Biochemist: The target is a response regulator receiver protein from Methanoregula: MIHLLYVDNNPDTCTIVAALCERIGSFTVKILNSGESALEWLQTSSADAIVSEYDMQGCMNGIMLLRELRSRGTSTPFILFTANDSRTVRKKAYRYGVFSVISKASLGKKPLHRLIRTIYWAVLYTGS

The starting antibody Fv is: VH: EVQLVESGGGLVQPGGSLRLSCAASGYTFSIKNIHWVRQAPGKGLEWIGGINSTGDVKIFSPKFKGRFTISADTSKNTAYLQMNSLRAEDTAVYYCARLRRYSGFDYWGQGTLVTVSS VL: DIQMTQSPSSLSASVGDRVTITCRASSSIYIGGFHWYQQKPGKAPKLLIYSASNLASGVPSRFSGSRSGTDFTLTISSLQPEDFATYYCQQLGDWLTFGQGTKVEIK

Predicted structure:
């Protein structure tokens, strides 16, 4: 059972990702709608992997969330799942230790299946 | 000392099936994060797939999905590669290797040869 | 998919030479998933460098790894007779893949 934290301010995307993760993989999924709420939740809780959108309308984007988590010493695999996957965003994310950056492009089956596979890789490759 | 020993290779006809075994010894936990890697004669390394120590997380290269499956028997400290619908291009030495977290494949078996020939 | 281009495909060098082998990724990759392996004829691969720059246990200090952007480099500072082998990089992008290999031959 993989315990996933999914951070995205779009409720439709959150619903689709949570349902697919639970149907296809052996996941439990915690949904949070901001980087700030993710930081607060992680003070008392843990996840096997974290998936976050980059653009989350507000003060904290997904890379700021990643940077803050790494500065706190958190090594949990972090995946950026975003339509904003420009070269600049990718370079910055990898500099702060992102596991992978996955394009949303659309919420079709291909990007969602790529996300699930990447979560499995992240847990398998970084797990004990 | 950690040892991985592959077995079950041999000659098989196209369309046939073969099961390879990877027996682990020398550590206190069962098969841990075992992957299969093959190498055709004179060619490079090709990753096939892997399985974690409890067998509940598996991942495969898309090239082999549907024809090859991986399993583990924790009571025997052994991982398996089941190969079906074999083709001549599957002729290779098959290695099992342990993927150590953050460190890559730190232990490899000696390899077992599979020859697919009519 | 992320492509790894390993170069050169082969080289010949003398004992004592400095040897450099490069793997280039087509885009940014997870550095903790990048490793170097040595394979001698008839033997299984051996882990040499993990996470781009860390020396594996028992590996001589003449081996080193580095990264600049998407270029990963394996260096042998002073080639020894036992270093003739084929060298492979490994990366974790969409899938776990190996570079094509670099055969190092001693003159």
């Amino acid at each position: 059972m993989i315990h996933l934290l999914y951070v995205d301010n779009n409720p439709d995307t959150c619903t689709i990702v949570a349902a697919l993760c639970e149907r296809i993989g052996s996941f439990t999924v915690k949904i949070l709608n901001s980087g700030e709420s993710a930081l607060e939740w992680l003070q008392t809780s843990s996840a096997d992997a974290i998936v976050s959108e980059y653009d989350m309308q507000g003060c904290m984007n997904g890379i700021m969330l990643l940077r803050e988590l790494r500065s706190r010493g958190t090594s949990t695999p972090f995946i950026l799942f975003t339509a904003n996957d420009s070269r600049t965003v990718r370079k910055k994310a990898y500099r702060y230790g992102v596991f992978s950056v996955i394009s949303k492009a659309s919420l079709g089956k291909k990007p969602l299946h790529r996300l699930i596979r990447t979560i499995y890789w992240a847990v398998l490759y970084t797990g004990s | 000392e950690v040892q991985l020993v592959e077995s079950g290779g041999g000659l098989v006809q196209p369309g046939g099936s073969l099961r390879l075994s990877c027996a682990a010894s020398g550590y206190t936990f069962s098969i841990k994060n075992i992957h299969w890697v093959r190498q055709a004669p004179g060619k490079g390394l090709e990753w096939i797939g892997g399985i974690n120590s409890t067998g509940d997380v598996k991942i495969f290269s898309p090239k082999f999905k549907g024809r090859f499956t991986i399993s583990a028997d924790t009571s025997k400290n052994t991982a398996y590669l089941q190969m079906n619908s074999l083709r001549a291009e599957d002729t290779a030495v098959y290695y099992c290797a342990r993927l150590r977290r953050y460190s890559g494949f730190d232990y490899w078996g000696q390899g077992t040869l599979v020859t697919v020939s009519s | 998919d992320i492509q790894m281009t390993q170069s050169p495909s082969s080289l010949s060098a003398s004992v004592g030479d400095r040897v450099t082998i490069t793997c280039r990724a087509s885009s940014s990759i997870y550095i903790g998933g990048f490793h170097w392996y040595q394979q001698k004829p008839g033997k299984a691969p051996k882990l040499l460098i993990y996470s781009a720059s860390n020396l594996a246990s028992g590996v001589p200090s003449r081996f080193s790894g580095s990264r600049s952007g998407t270029d990963f480099t394996l260096t042998i500072s002073s080639l020894q007779p036992e270093d003739f082998a084929t060298y492979y990089c490994q990366q974790l992008g969409d899938w776990l893949t190996f570079g094509q290999g670099t055969k190092v031959e001693i003159k």

Numbering along each chain, where do they meet?

Structural biologist: Mainly at the target's last helix, around W121, L124 and Y125, and at nearby F99. I call antibody residues heavy or light; all others are the target's. Structures and outcomes are computed rather than measured, with each effect resting on a prediction model's score for the interface. Variants are compared with the reference, the best design so far.

Biochemist: Heavy N33 touches L124 and hydrogen-bonds to its backbone. What does heavy N33T do?

Structural biologist: The score is about level, so asparagine stays. Threonine keeps the packing without the bond, while heavy R101 gains a bond to the T126 backbone, perhaps compensating.

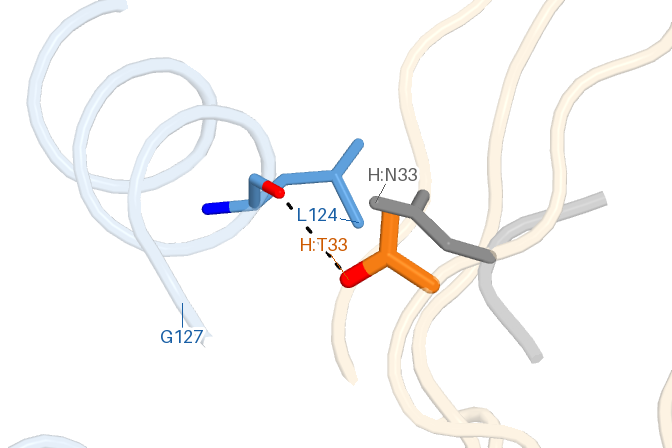
Heavy N33T beside target L124 and G127, with the old side chain gray, the new orange and the target blue. These views use one predicted model apiece and draw its polar contacts as dashes; the text counts only contacts that most of the models share.

Biochemist: Light L92 lies against F99, W121 and Y125. What about light L92W?

Structural biologist: Predicted binding is much the same, and leucine is retained. Tryptophan misses F99 but still meets W121 and Y125, which may suffice.

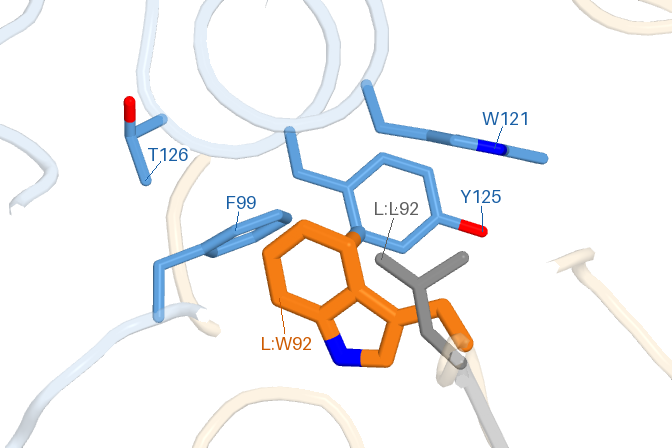
Light L92W among target F99, W121, Y125 and T126.

Biochemist: And heavy I51F, where isoleucine only grazes L124?

Structural biologist: A large predicted loss, with no reliable placement of the antibody. So faint a contact cannot explain it; the ring may disturb the antibody's own packing.

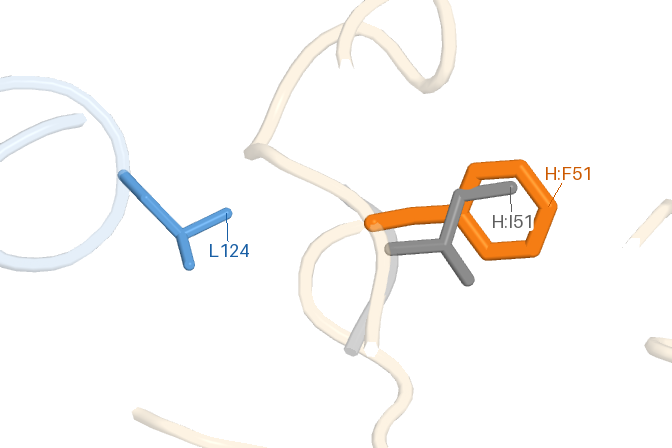
Heavy I51F near target L124.

Biochemist: Light Y30 rests on F99 and Y125. How does light Y30G fare?

Structural biologist: It is far inferior by the score, and the complex is uncertain. Glycine presumably removes the cover over F99 and may loosen the loop.

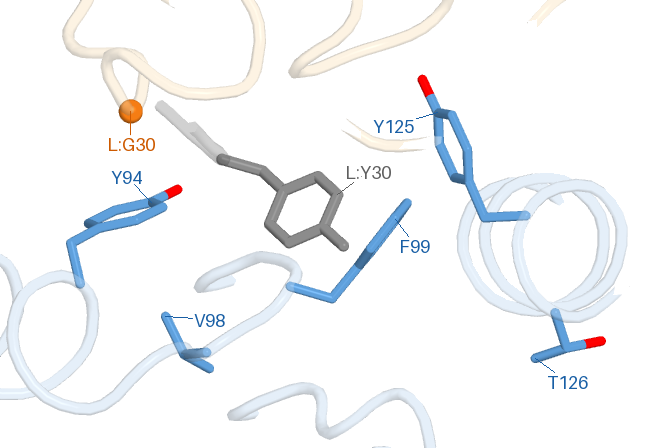
Light Y30G with target Y94, F99 and Y125.

Biochemist: Heavy R101 contacts T126. What happens with heavy R101L?

Structural biologist: The change is predicted to weaken binding. Leucine packs against F99 and Y125 instead, so reaching those rings is apparently no substitute for a long, polar side chain by T126.

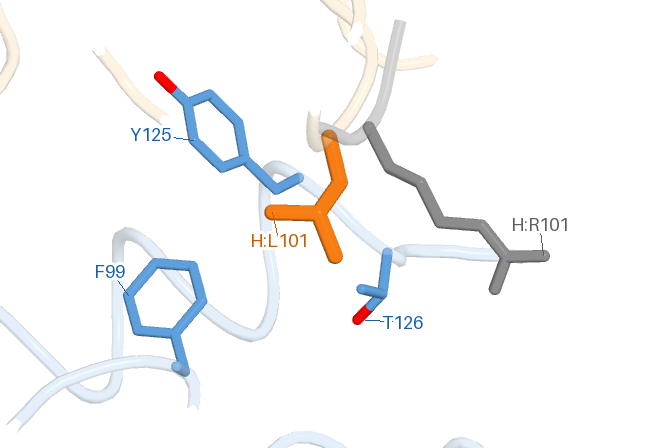
Heavy R101L near target F99, Y125 and T126, with the old binder overlaid on the new pose.

Biochemist: What of heavy K32Y, where lysine just brushes S128?

Structural biologist: It is neutral by the score and is not kept. Tyrosine finds no lasting contact, suggesting that this side chain lies outside the working interface.

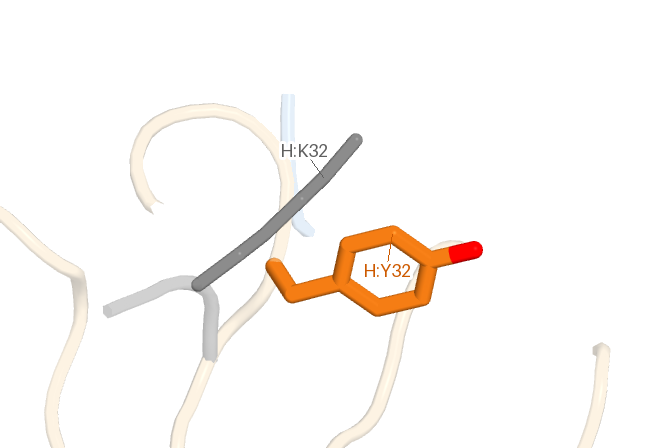
Heavy K32Y, with the old binder overlaid on the new pose and no target residue close enough to draw.

Biochemist: Heavy G104 is in marginal contact with Y125. And heavy G104L?

Structural biologist: It is predicted to weaken binding greatly. No dependable pose emerges. The loop may lack room for leucine or need glycine's backbone freedom.

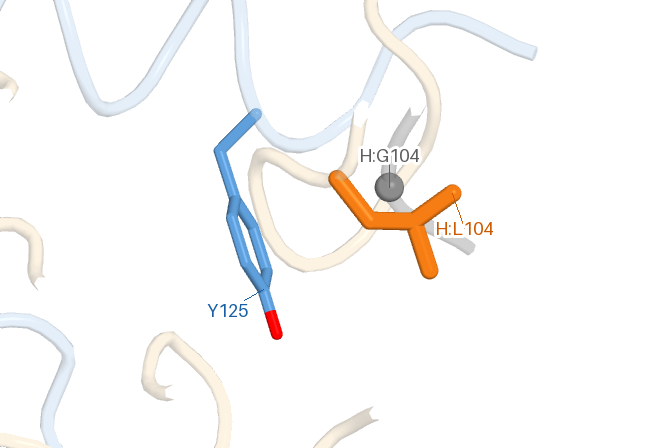
Heavy G104L beside target Y125.

Biochemist: Back at the tyrosine on F99 and Y125, what does light Y30V give?

Structural biologist: Roughly a tie, leaving the starting design as the reference. Valine loses Y125 but holds F99. Set beside glycine, this suggests that nonpolar contact with F99 matters more than having a ring.

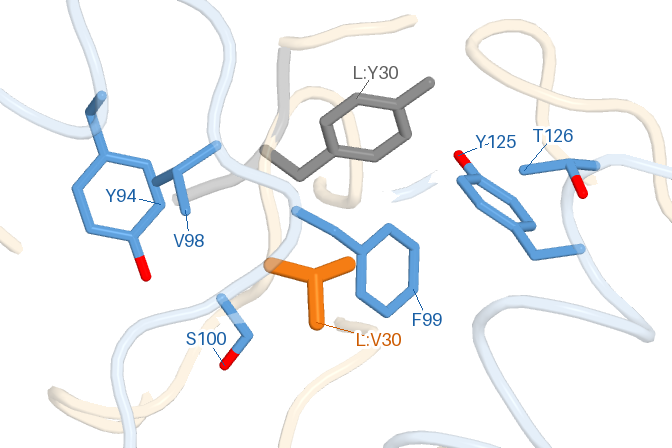
Light Y30V with target Y94, F99 and Y125.

Biochemist: Heavy G55 has no consistent target contact. What about heavy G55V?

Structural biologist: That is a predicted gain, and it becomes the reference. Valine reaches V123, plausibly extending the hydrophobic interface. Elsewhere, heavy N52 meets L124, heavy Y102 meets S75, and the light G93 backbone hydrogen-bonds to W121, although heavy N33 stops packing against L124.

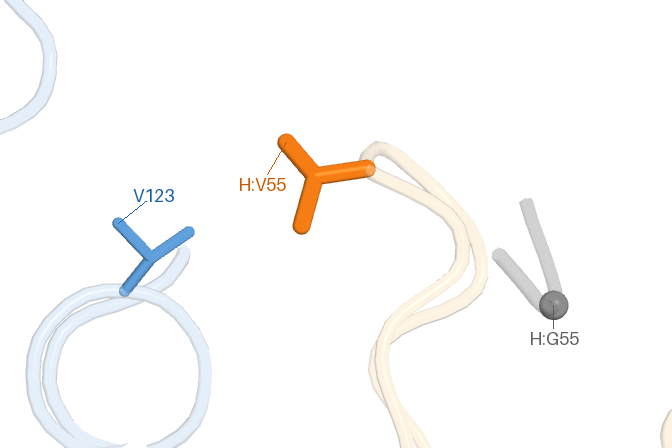
Heavy G55V by target V123, with the old binder overlaid on the new pose.

Biochemist: In that reference, heavy I59 touches Y120, W121 and L124. How does heavy I59V compare?

Structural biologist: The score hardly moves, so isoleucine remains. The shorter valine loses Y120 but keeps the other two, and a new bond from heavy N52 to the L124 backbone may offset that.

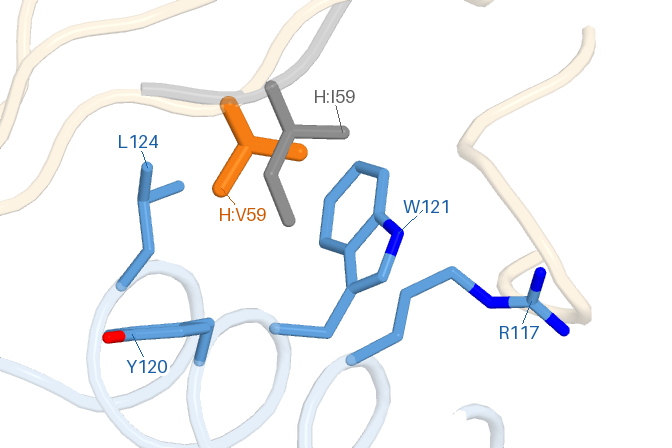
Heavy I59V among target R117, Y120, W121 and L124.

Biochemist: Light L92Y replaces the leucine against F99, W121 and Y125. What follows?

Structural biologist: The predicted loss is large. Tyrosine keeps F99 and W121 but loses Y125. Despite new contacts elsewhere, the backbone bonds from light G93 to W121 and light D94 to R117 disappear. Tryptophan is tolerated in the earlier background, so size alone is an unlikely cause; losing Y125 or accommodating a hydroxyl may be the cost.

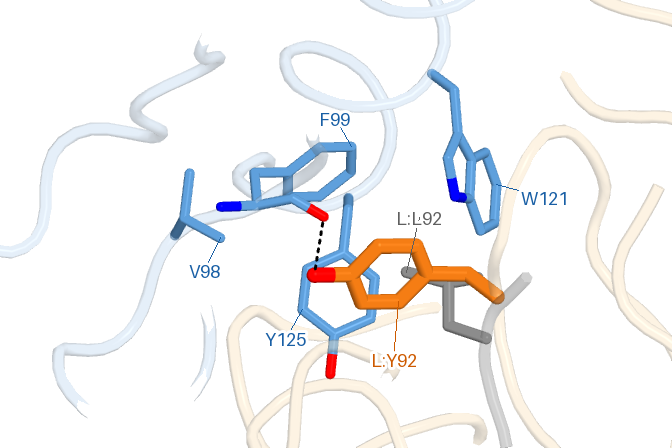
Light L92Y among target V98, F99, W121 and Y125.

Biochemist: And light Y30R, again replacing the ring on F99 and Y125?

Structural biologist: This variant is inferior by the score. Arginine only skims F99 and S100, while heavy Y102 loses S75 and light S28 loses Y94. A charged side chain probably covers F99 poorly compared with tyrosine or valine.

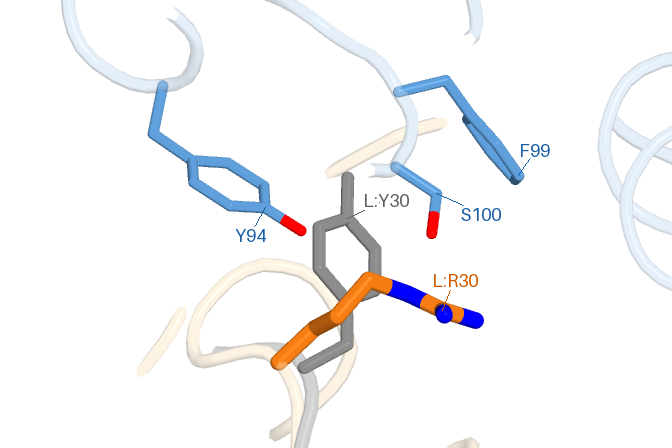
Light Y30R near target Y94, F99 and S100, with the old binder overlaid on the new pose.

Biochemist: Light S28 sits against Y94. What does light S28T do?

Structural biologist: It is predicted to weaken binding. Threonine still touches Y94, so the local contact offers no explanation. Farther away, the light G93 bond to W121 goes and the heavy chain gains contacts with M1 and I2, possibly reflecting a shifted fit.

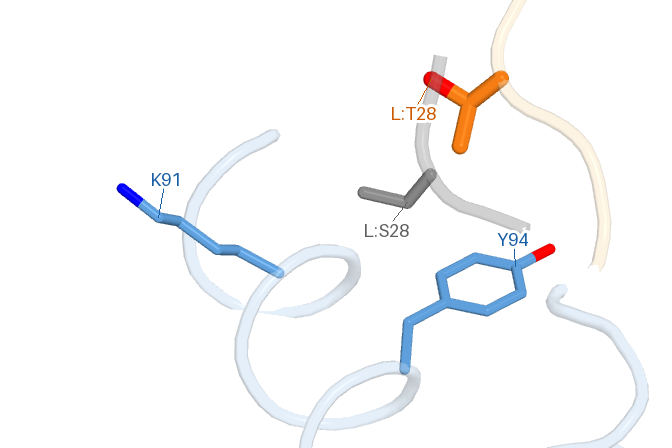
Light S28T beside target K91 and Y94.

Biochemist: Light D94 forms salt bridges with R114 and R117, and also meets R117 through packing and a backbone bond. What about light D94G?

Structural biologist: There is no clear predicted gain or loss, and aspartate is kept. The salt bridges vanish, but glycine's backbone bonds to W121 in place of light G93, and heavy N52 and heavy Y102 gain hydrogen bonds. These may compensate, or the salt bridges may be worth little in competition with water.

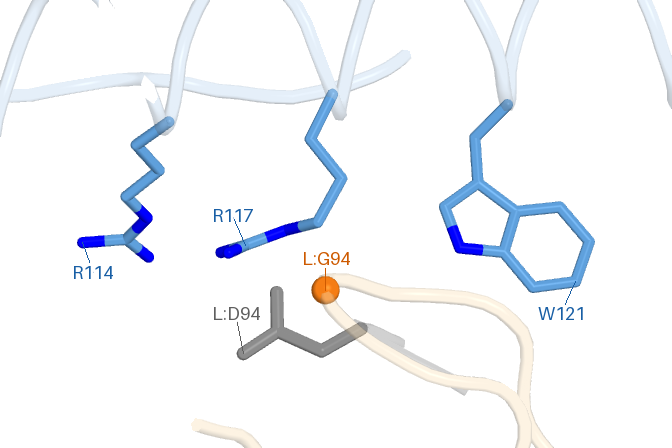
Light D94G with target R114, R117 and W121.

Biochemist: Heavy L99 leans on Y125. How does heavy L99I fare?

Structural biologist: It is superior by the score and is carried forward. Isoleucine also touches Y125, so the contacts do not show why. Branching nearer the backbone might fit the ring more closely or steady the loop.

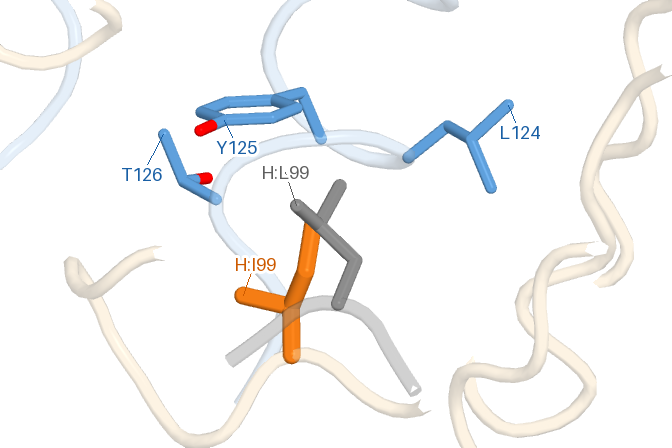
Heavy L99I beside target L124, Y125 and T126.

Biochemist: Which design is best overall?

Structural biologist: The one with heavy G55V and heavy L99I, which is far superior to the start by the score and has a confidently predicted interface: VH: EVQLVESGGGLVQPGGSLRLSCAASGYTFSIKNIHWVRQAPGKGLEWIGGINSTVDVKIFSPKFKGRFTISADTSKNTAYLQMNSLRAEDTAVYYCARIRRYSGFDYWGQGTLVTVSS VL: DIQMTQSPSSLSASVGDRVTITCRASSSIYIGGFHWYQQKPGKAPKLLIYSASNLASGVPSRFSGSRSGTDFTLTISSLQPEDFATYYCQQLGDWLTFGQGTKVEIK

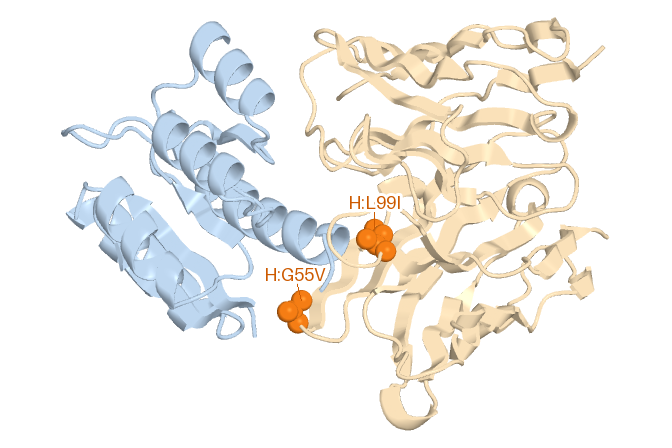
The final complex, with the target pale blue, the binder pale orange and the side chains from heavy G55V and heavy L99I as orange spheres.

Biochemist: So what does this target want from a binder?

Structural biologist: The predictions favor closely fitted nonpolar side chains around its last helix. Heavy I99, light L92 and light L96 pack around Y125, which hydrogen-bonds with light H35 and light Q90. Heavy W47, heavy I59 and both of those leucines cover W121. Valine at heavy 55 extends the patch to V123 and I2, while heavy N33 and heavy N52 supply amides for the helix backbone.

They also favor tyrosine or valine at light 30 against F99, serine over threonine at light 28, and arginine over leucine at heavy 101. The charge at light 94 appears dispensable. They disfavor glycine or arginine at light 30, tyrosine at light 92, and the added bulk of phenylalanine at heavy 51 or leucine at heavy 104.